# Substitutions in a minibinder against a CheW-like protein

The target is a bacterial CheW-like domain-containing protein.

Target sequence: MPSRQYATFEVADQLFGVDVAQVQEVLRFHEYTRVPLAPTSVGGLFNLRGQVIDAVDLRVQLGLPPRDLNVPAMNVIVSVDDEWVSLLVDRIGEVIELDDEAFEPPPDTLAGAYRNLIVGTFKLQDRLMLALDARRAADTTVPVPAAQHA

Starting minibinder sequence: SPSKKELRRNAREIHFAIKNGGPEAEQLLKPIVMRKFGYSKEQVDEIFERYKEIDTENLSDEETTEKLYKILLEIFQ

Predicted structure:
């Protein structure tokens, strides 16, 4: 049975996963340089060993409530098209292996922001894991749908 | 086989990956280390377990790297 390993993390108490092969590094909170006129989904820039990396705020991308600034974000650095982008997440989870047969398409009831960023779901024993499209999540040039879950 | 110079460089990179990611990042860091250096799962599991034995709170980065380098030497002799 084909299977895939997922790096998991949480945003607003929801469990997400990306193919672990896309993850380049995981960092604790990092102070960012704000980018004037950048889209709100861009959390800022930081330097990692001479490489400038965009930090993308997944709460904004998903249309979620803003982060509690008293709780440091974690950085999941992914590689998409040979570019490194940091996804700002609330907590790091575990690596889990999931059978491709257990993959389900996103339900029709998902909010538009989720449908744009989620490729599918996996039912775990006690919760759902949302499989994130790392390319779309890292792409800050796509407008974030406003107020889809008012 | 990896040279001593290579192992010392890898030890430094592994130390900073673990330091920067913190303990919560361990499970995600293991496959990254495997892929980056071509190490086996068994080797990486041993590296991470033995890293926990290093008293990093009382050592400099250089001292920690040196201890990790000696661990790599033992694994890859």
């Amino acid at each position: 049975m084909p299977s895939r390993q997922y790096a998991t993390f949480e945003v607003a108490d929801q469990l997400f996963g990306v193919d672990v092969a896309q993850v380049q590094e995981v960092l604790r909170f990092h102070e960012y340089t704000r980018v004037p006129l950048a889209p709100t989904s861009v959390g800022g820039l930081f330097n990692l060993r001479g490489q400038v990396i965009d930090a993308v705020d997944l709460r904004v991308q998903l249309g979620l409530p803003p982060r509690d600034l008293n709780v440091p974000a974690m950085n999941v650095i992914v590689s998409v098209d040979d570019e490194w982008v940091s996804l700002l997440v609330d907590r790091i989870g575990e690596v889990i292996e999931l059978d491709d047969e257990a993959f389900e398409p996103p339900p029709d009831t998902l909010a538009g922001a989720y449908r744009n960023l989620i490729v599918g779901t996996f039912k775990l024993q006690d919760r759902l894991m949302l499989a994130l499209d790392a390319r779309r999540a890292a792409d800050t040039t796509v407008p974030v749908p406003a107020a889809q879950h008012a | 086989s990896p040279s001593k110079k290579e192992l010392r460089r890898n030890a430094r990179e592994i130390h900073f990956a673990i330091k920067n990611g913190g303990p919560e990042a361990e499970q995600l860091l293991k496959p990254i280390v495997m892929r980056k250096f071509g190490y086996s799962k068994e080797q990486v599991d041993e590296i991470f377990e033995r890293y926990k034995e290093i008293d990093t709170e009382n050592l400099s980065d250089e001292e920690t790297t040196e201890k990790l380098y000696k661990i790599l030497l033992e694994i890859f002799q």

All structures and binding outcomes here come from computation, and none has been measured.

## Arg35Val

Replacing Arg35 in the binder's second helix with valine leaves computed binding about the same. The arginine hydrogen-bonds to the backbone of target Val20 and Val23 and rests against target Ala21. Valine keeps only the Ala21 contact. Elsewhere, binder Phe16, Ala17 and Glu24 gain packing while Pro31 and Ile32 lose some, so gains and losses may cancel. The starting design remains the template, the best design so far and the basis for the next variant.

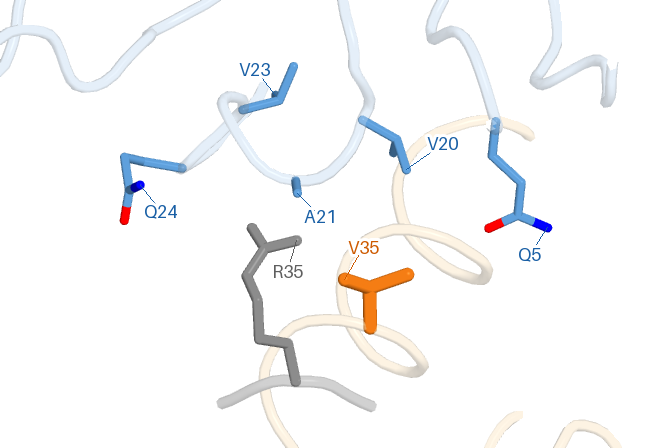
Arg35Val, with the old side chain in gray, the new one in orange, and target residues including Val20, Ala21 and Val23 in blue. Throughout, dashed lines are the polar contacts of just the one model drawn; the text goes by what most predictions agree on, which may be fewer bonds.

## Ala25Arg

Ala25Arg, also in helix 2, gives a far poorer predicted binder. Alanine's methyl group sits against target Val26, whereas the arginine variant cannot be placed reliably on the target. A long, charged side chain probably does not fit this close, nonpolar contact, and Ala25 stays.

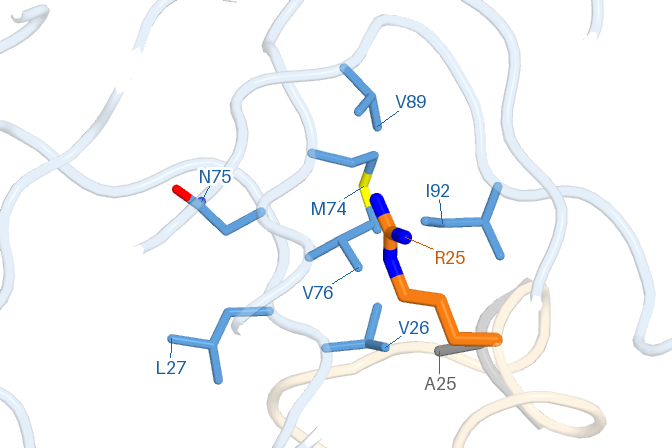
Ala25Arg laid onto the template's pose, with target Val26, Leu27, Met74 and Ile92.

## Arg35Lys

With lysine at binder position 35, predicted affinity is far lower, and no dependable complex emerges. Lysine preserves the positive charge but lacks the branched guanidinium group with which arginine can reach two backbone carbonyls. Yet valine also gives up those hydrogen bonds and is tolerated, so their loss alone does not explain the drop. The template is unchanged.

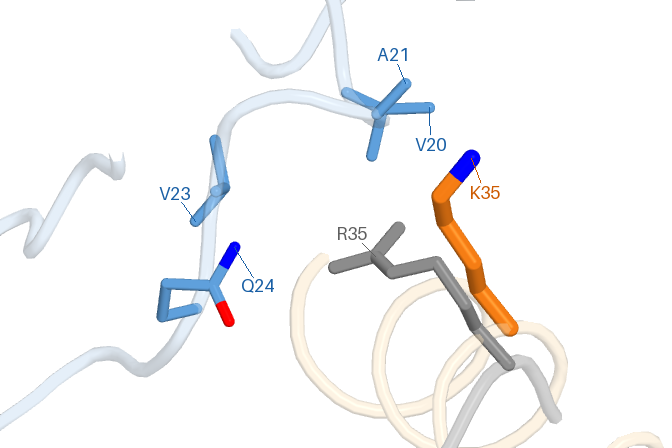
Arg35Lys beside target Val20, Ala21, Val23 and Gln24.

## Leu29Asn

With Leu29Asn in helix 2, computed binding goes up. Leucine only grazes target Val26, while asparagine forms a hydrogen bond to that residue's backbone. Val26 lies in a strand, and an amide plausibly satisfies an exposed backbone group that a hydrocarbon cannot.

Other contacts shift too. Binder Phe16 meets target Arg49, the backbone of binder Lys19 bonds to target Arg28, and binder Gln27 bonds to the backbone of target Gly93. The salt bridge from binder Glu24 to target Arg28 disappears, along with some packing by binder Pro31 and Ile32. This variant becomes the template.

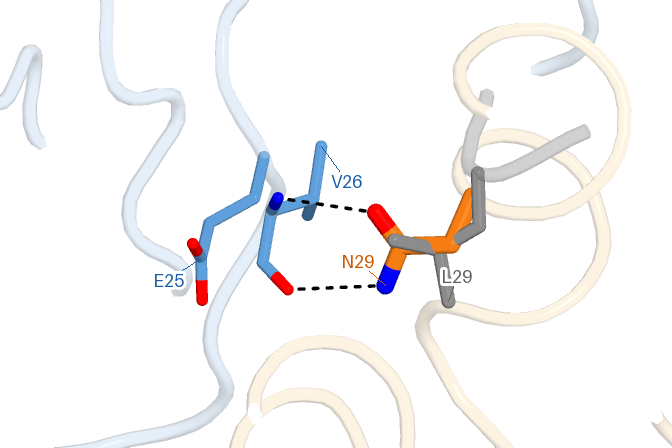
Leu29Asn with target Glu25 and Val26.

## Lys36Ala

The helix 2 variant Lys36Ala ranks worse. Lysine only brushes target Gln24, and alanine has no consistent partner. Binder Arg35 gains backbone hydrogen bonds, but binder Phe16, Gln27 and Leu28 lose packing against target Arg49, Gly93 and Ile92, respectively. The cost may therefore be indirect, arising from a shift in how the binder sits. Lys36 is retained.

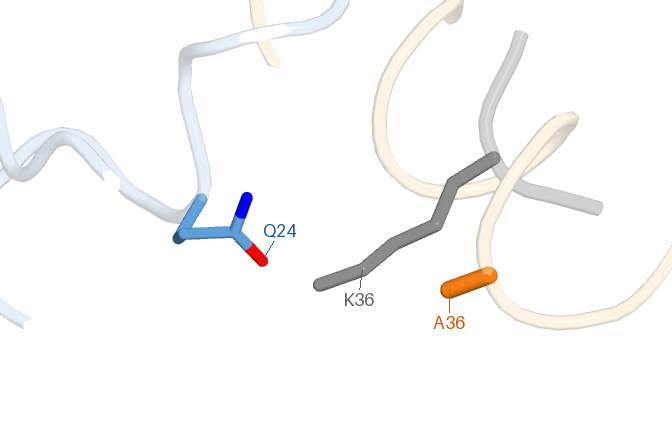
Lys36Ala near target Gln24.

## Asn29Tyr

Tyrosine at binder position 29 sends computed binding sharply down. The template's asparagine bonds to the backbone of target Val26, but with tyrosine the binding arrangement becomes uncertain. The rigid aromatic ring is probably too bulky to sit this near the strand, and its hydroxyl lies much farther out than the amide. The template keeps Asn29.

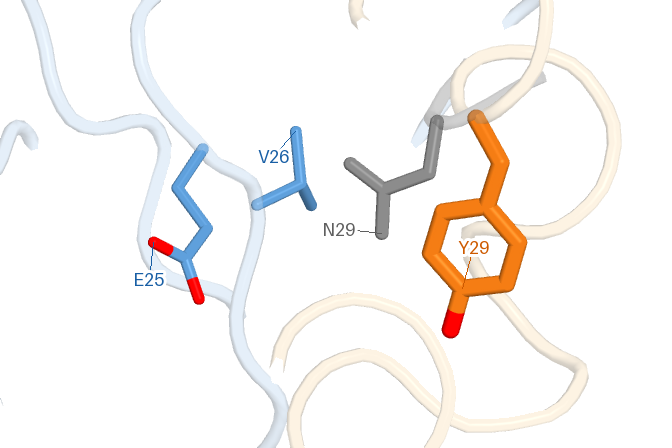
Asn29Tyr alongside target Glu25 and Val26.

## Ile32Tyr

The Ile32Tyr variant, altered in helix 2, is expected to be a weaker binder. Isoleucine lies against target Val23. Tyrosine instead contacts target Gln24 and Glu25 and hydrogen-bonds to the latter. Binder Arg35 gains backbone bonds, Gln27 loses its hold on target Gly93, and binder Pro31 moves from target Val95 to Val20. The large ring may displace the helix at a cost that the new bonds do not repay, and the variant is set aside.

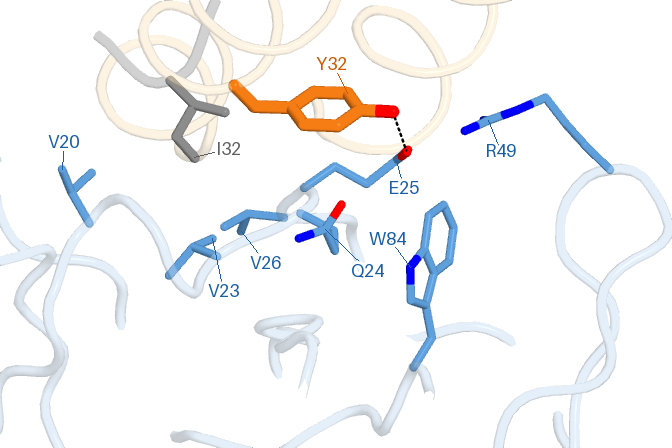
Ile32Tyr among target residues including Val23, Gln24 and Glu25.

## Gln27Gly

Gln27Gly, in helix 2, makes little difference to predicted affinity. Glutamine touches target Gly93 and bonds to its backbone, while glycine only skims target Gly93, Glu94 and Val95. That hydrogen bond seems to contribute little, perhaps because water serves equally well as a partner. The template stays as it is.

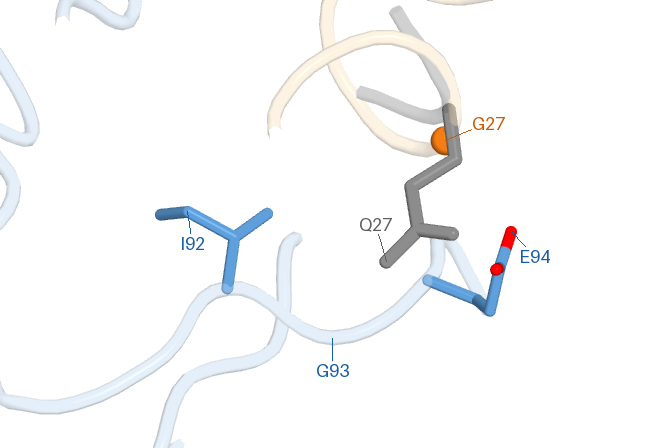
Gln27Gly with target Ile92, Gly93 and Glu94.

## Gly21Trp

Putting tryptophan in place of Gly21 in the binder's first helix yields a much poorer predicted binder. Glycine makes glancing contact with target Val26, Leu27 and Arg28, and the variant has no convincing placement. Sparse contact need not mean spare room: glycine may be what lets the helix approach so closely. It remains in the template.

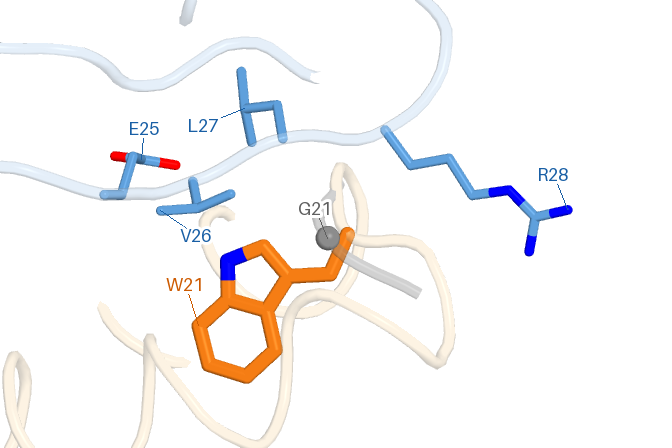
Gly21Trp next to target Glu25, Val26, Leu27 and Arg28.

## Glu24Trp

Glu24Trp, in helix 2, ranks far worse. Glutamate leans on target Met74, while the tryptophan complex is too uncertain for its contacts to be read. Aromatic rings often pair well with methionine, but an indole may simply be too large here. Glu24 is kept.

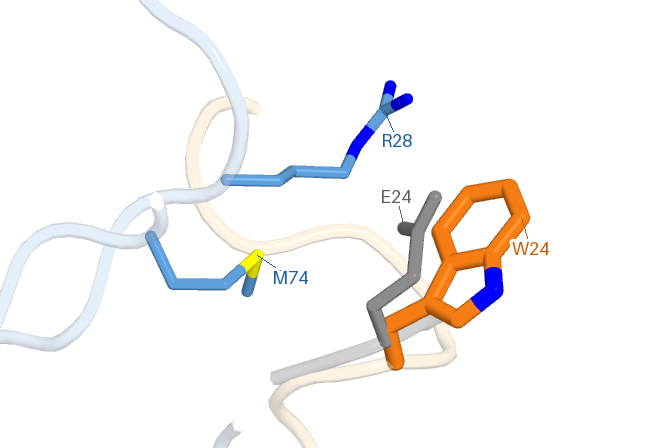
Glu24Trp with target Arg28 and Met74.

## Asn29Gln

Computed binding holds roughly steady when binder Asn29 becomes glutamine. The longer amide still bonds to the backbone of target Val26. Binder Arg35 gains hydrogen bonds, while binder Lys19 and Gln27 lose theirs. Taken with the leucine and tyrosine results, this suggests that the position favors an amide and allows some latitude in length. The template continues with asparagine.

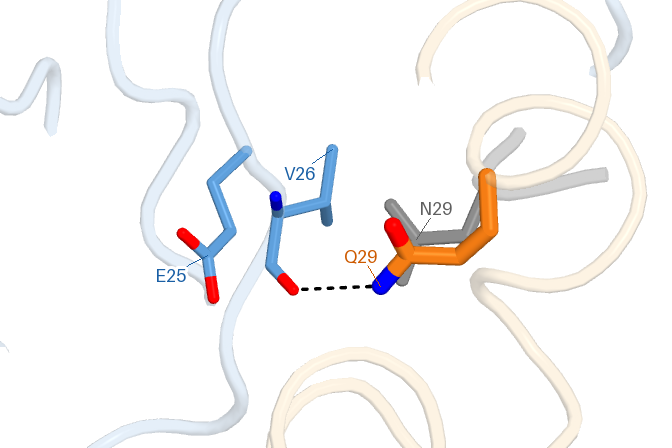
Asn29Gln beside target Glu25 and Val26.

## Ile32Glu

Predicted affinity is much lower with glutamate at binder position 32. Isoleucine provides a nonpolar contact with target Val23, and the variant finds no well-defined position on the target. A likely reason is that the carboxylate would have to shed water next to a valine, with the negative charge of target Glu25 also nearby. The substitution is dropped.

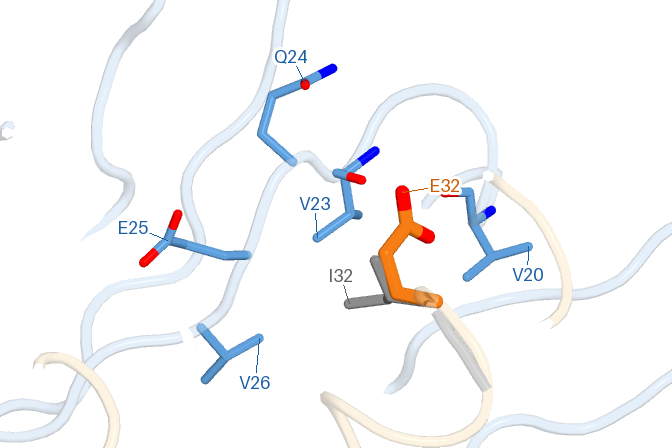
Ile32Glu laid onto the template's pose, with target Val20, Val23 and Glu25.

## Asn20Asp

Asn20Asp, in helix 1, produces a better predicted binder. Asparagine packs against target Leu27 and shares a backbone-to-backbone hydrogen bond with target Arg28. Aspartate keeps that bond, gives up the packing and forms a salt bridge with target Arg49. It also lies near the like charge of target Glu25, but the attraction appears to outweigh the repulsion. Because the two side chains are almost the same size, charge is the likeliest cause. Asp20 joins Asn29 in the template.

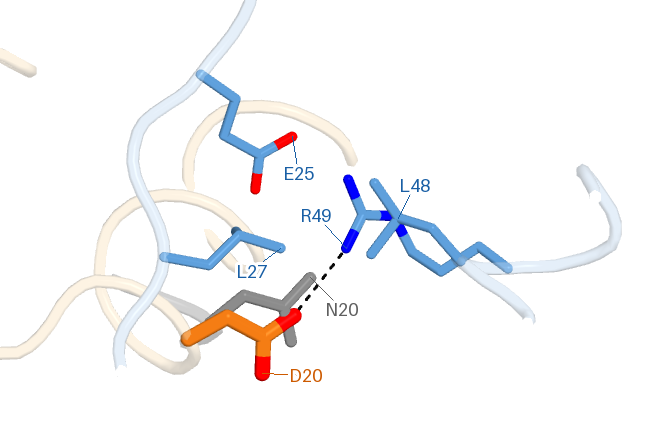
Asn20Asp with target Glu25, Leu27, Leu48 and Arg49.

## Ala17Met

Predicted affinity is higher when Ala17 in the binder's first helix becomes methionine. Alanine scarcely reaches target Glu25 and Val26. Methionine lies against Glu25, and binder Ile32 now touches that residue too. Even a charged residue offers methylene groups for packing, and flexible methionine probably fills a gap beside them. Met17 is carried forward.

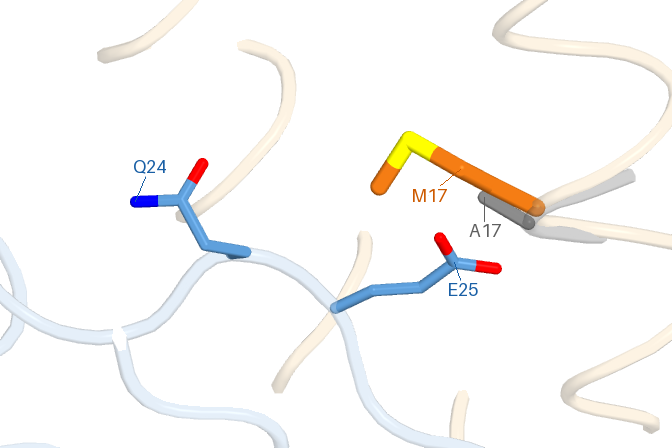
Ala17Met near target Gln24 and Glu25.

## Asp20Val

Computed binding goes down steeply with valine at binder position 20. Valine preserves the backbone bond to target Arg28 and restores packing with target Leu27, but it cannot form the salt bridge to target Arg49. The backbone of binder Lys19 also loses its bond to target Arg28. As the comparison with asparagine suggests, charge pairing seems worth more here than contact with the leucine. Asp20 stays.

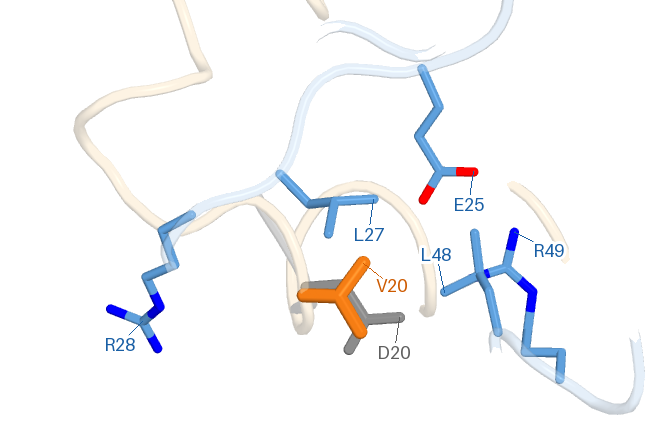
Asp20Val among target residues including Leu27, Arg28 and Arg49.

## Ile32Val

Shortening binder Ile32 to valine is expected to make a stronger binder. Both side chains contact target Val23, but valine's other partner is target Gln24 in place of Glu25. Neighboring binder Pro31 shifts from target Val95 to Val20. Having one carbon fewer may let the helix settle more comfortably while staying nonpolar, which also fits the results for tyrosine and glutamate. Val32 enters the template.

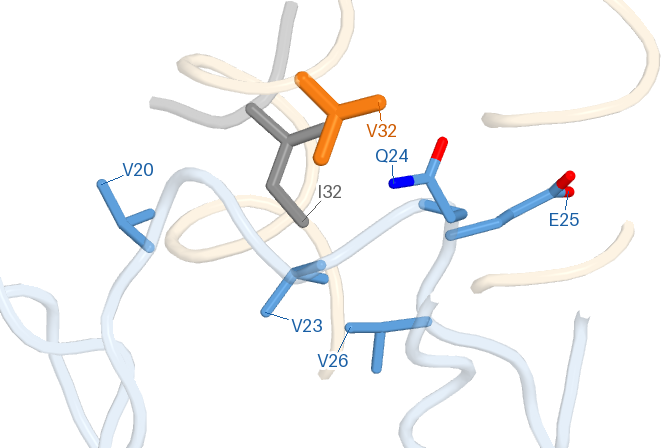
Ile32Val with target Val20, Val23, Gln24 and Glu25.

## Gly21Leu

The Gly21Leu variant ranks far worse than the template. This helix 1 glycine lightly touches target Val26, Leu27, Arg28 and Met74, and with leucine there is no trustworthy model of the complex. An aliphatic side chain thus fares like the aromatic one, strengthening the inference that space is tight. Glycine is retained.

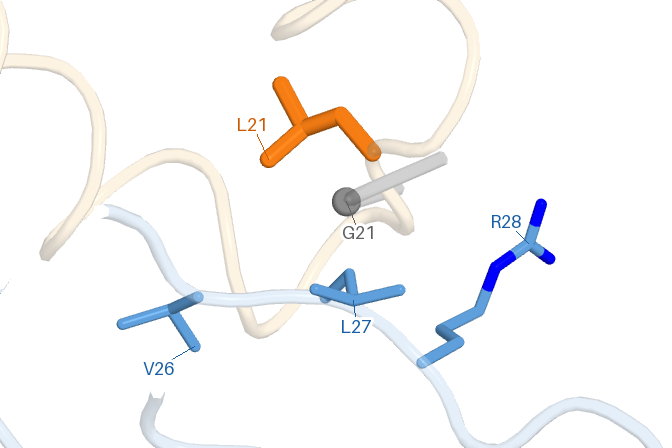
Gly21Leu beside target Val26, Leu27 and Arg28.

## Arg35Lys on the current template

In this background, Arg35Lys gives a poorer predicted binder. Arginine bonds to the backbone of target Val20 and Val23 and packs against target Ala21, whereas lysine bonds only to the Ala21 backbone. The penalty is smaller than in the starting design, but both results suggest that positive charge alone cannot stand in for arginine. The template is unchanged.

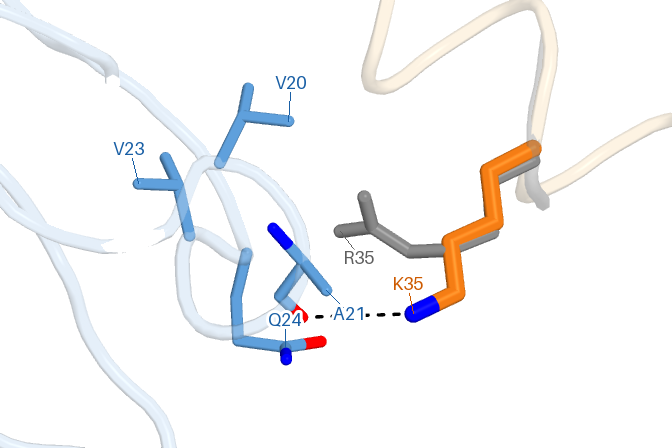
Arg35Lys with target Val20, Ala21, Val23 and Gln24.

## Arg35Asn

Asparagine at binder position 35 lowers predicted affinity. It loses arginine's backbone bonds and hardly reaches target Val20. Binder Gln27 regains its contacts with target Gly93, and binder Pro31 slides from target Val20 back to Val95. Asparagine may be too short to bond here and too polar to pack against target Ala21 as valine does in the earlier background. Arg35 stays.

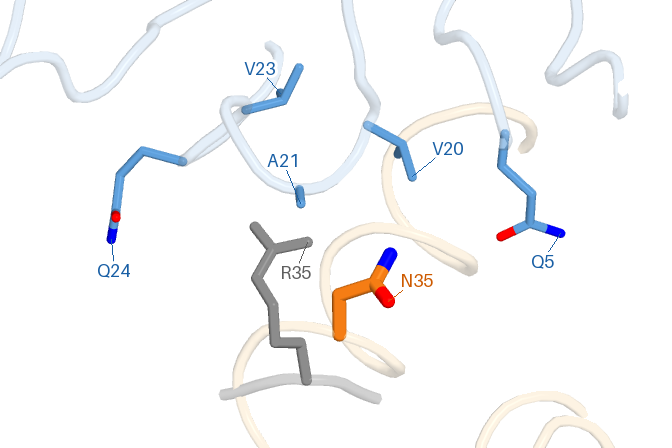
Arg35Asn near target Val20, Ala21 and Val23.

## The final design

The best design is Ala17Met+Asn20Asp+Leu29Asn+Ile32Val. It ranks far better than the starting design, and its interface is predicted with confidence.

Final sequence: SPSKKELRRNAREIHFMIKDGGPEAEQLNKPVVMRKFGYSKEQVDEIFERYKEIDTENLSDEETTEKLYKILLEIFQ

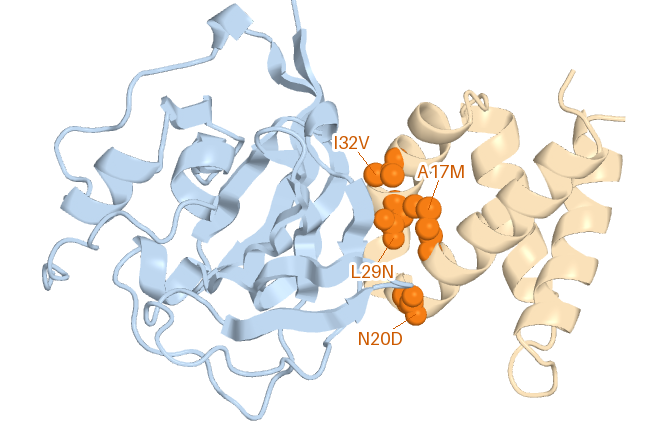
The final complex, with the target in pale blue, the binder in pale orange, and the side chains of binder Met17, Asp20, Asn29 and Val32 as orange spheres.

## What this target wants from a binder

The predictions favor a close fit along the target strand from Gln24 to Leu27 and the residues flanking it. In helix 2, binder Leu28 spans target Ala7, Val26, Ile92, Glu94 and Val95, although no variant tests its importance. Around it, the models prefer a small residue at position 25, a compact nonpolar valine at 32, and an amide at 29 that bonds to the backbone of target Val26. Binder Arg35 does better than lysine or asparagine, though valine matches it in the starting design. Binder Lys36 is preferred to alanine, while the Gln27 side chain appears dispensable.

In helix 1, the predictions favor methionine at 17 to pack against target Glu25, aspartate at 20 to pair with target Arg49, and glycine at 21, next to the backbone hydrogen bonds with target Arg28.

They argue against large side chains at binder positions 21 and 25, bulky aromatic rings at 24, 29 and 32, a negative charge at 32, and loss of the negative charge at 20. The computed gains come from modest changes that give a target backbone group, charge or small surface a suitable partner.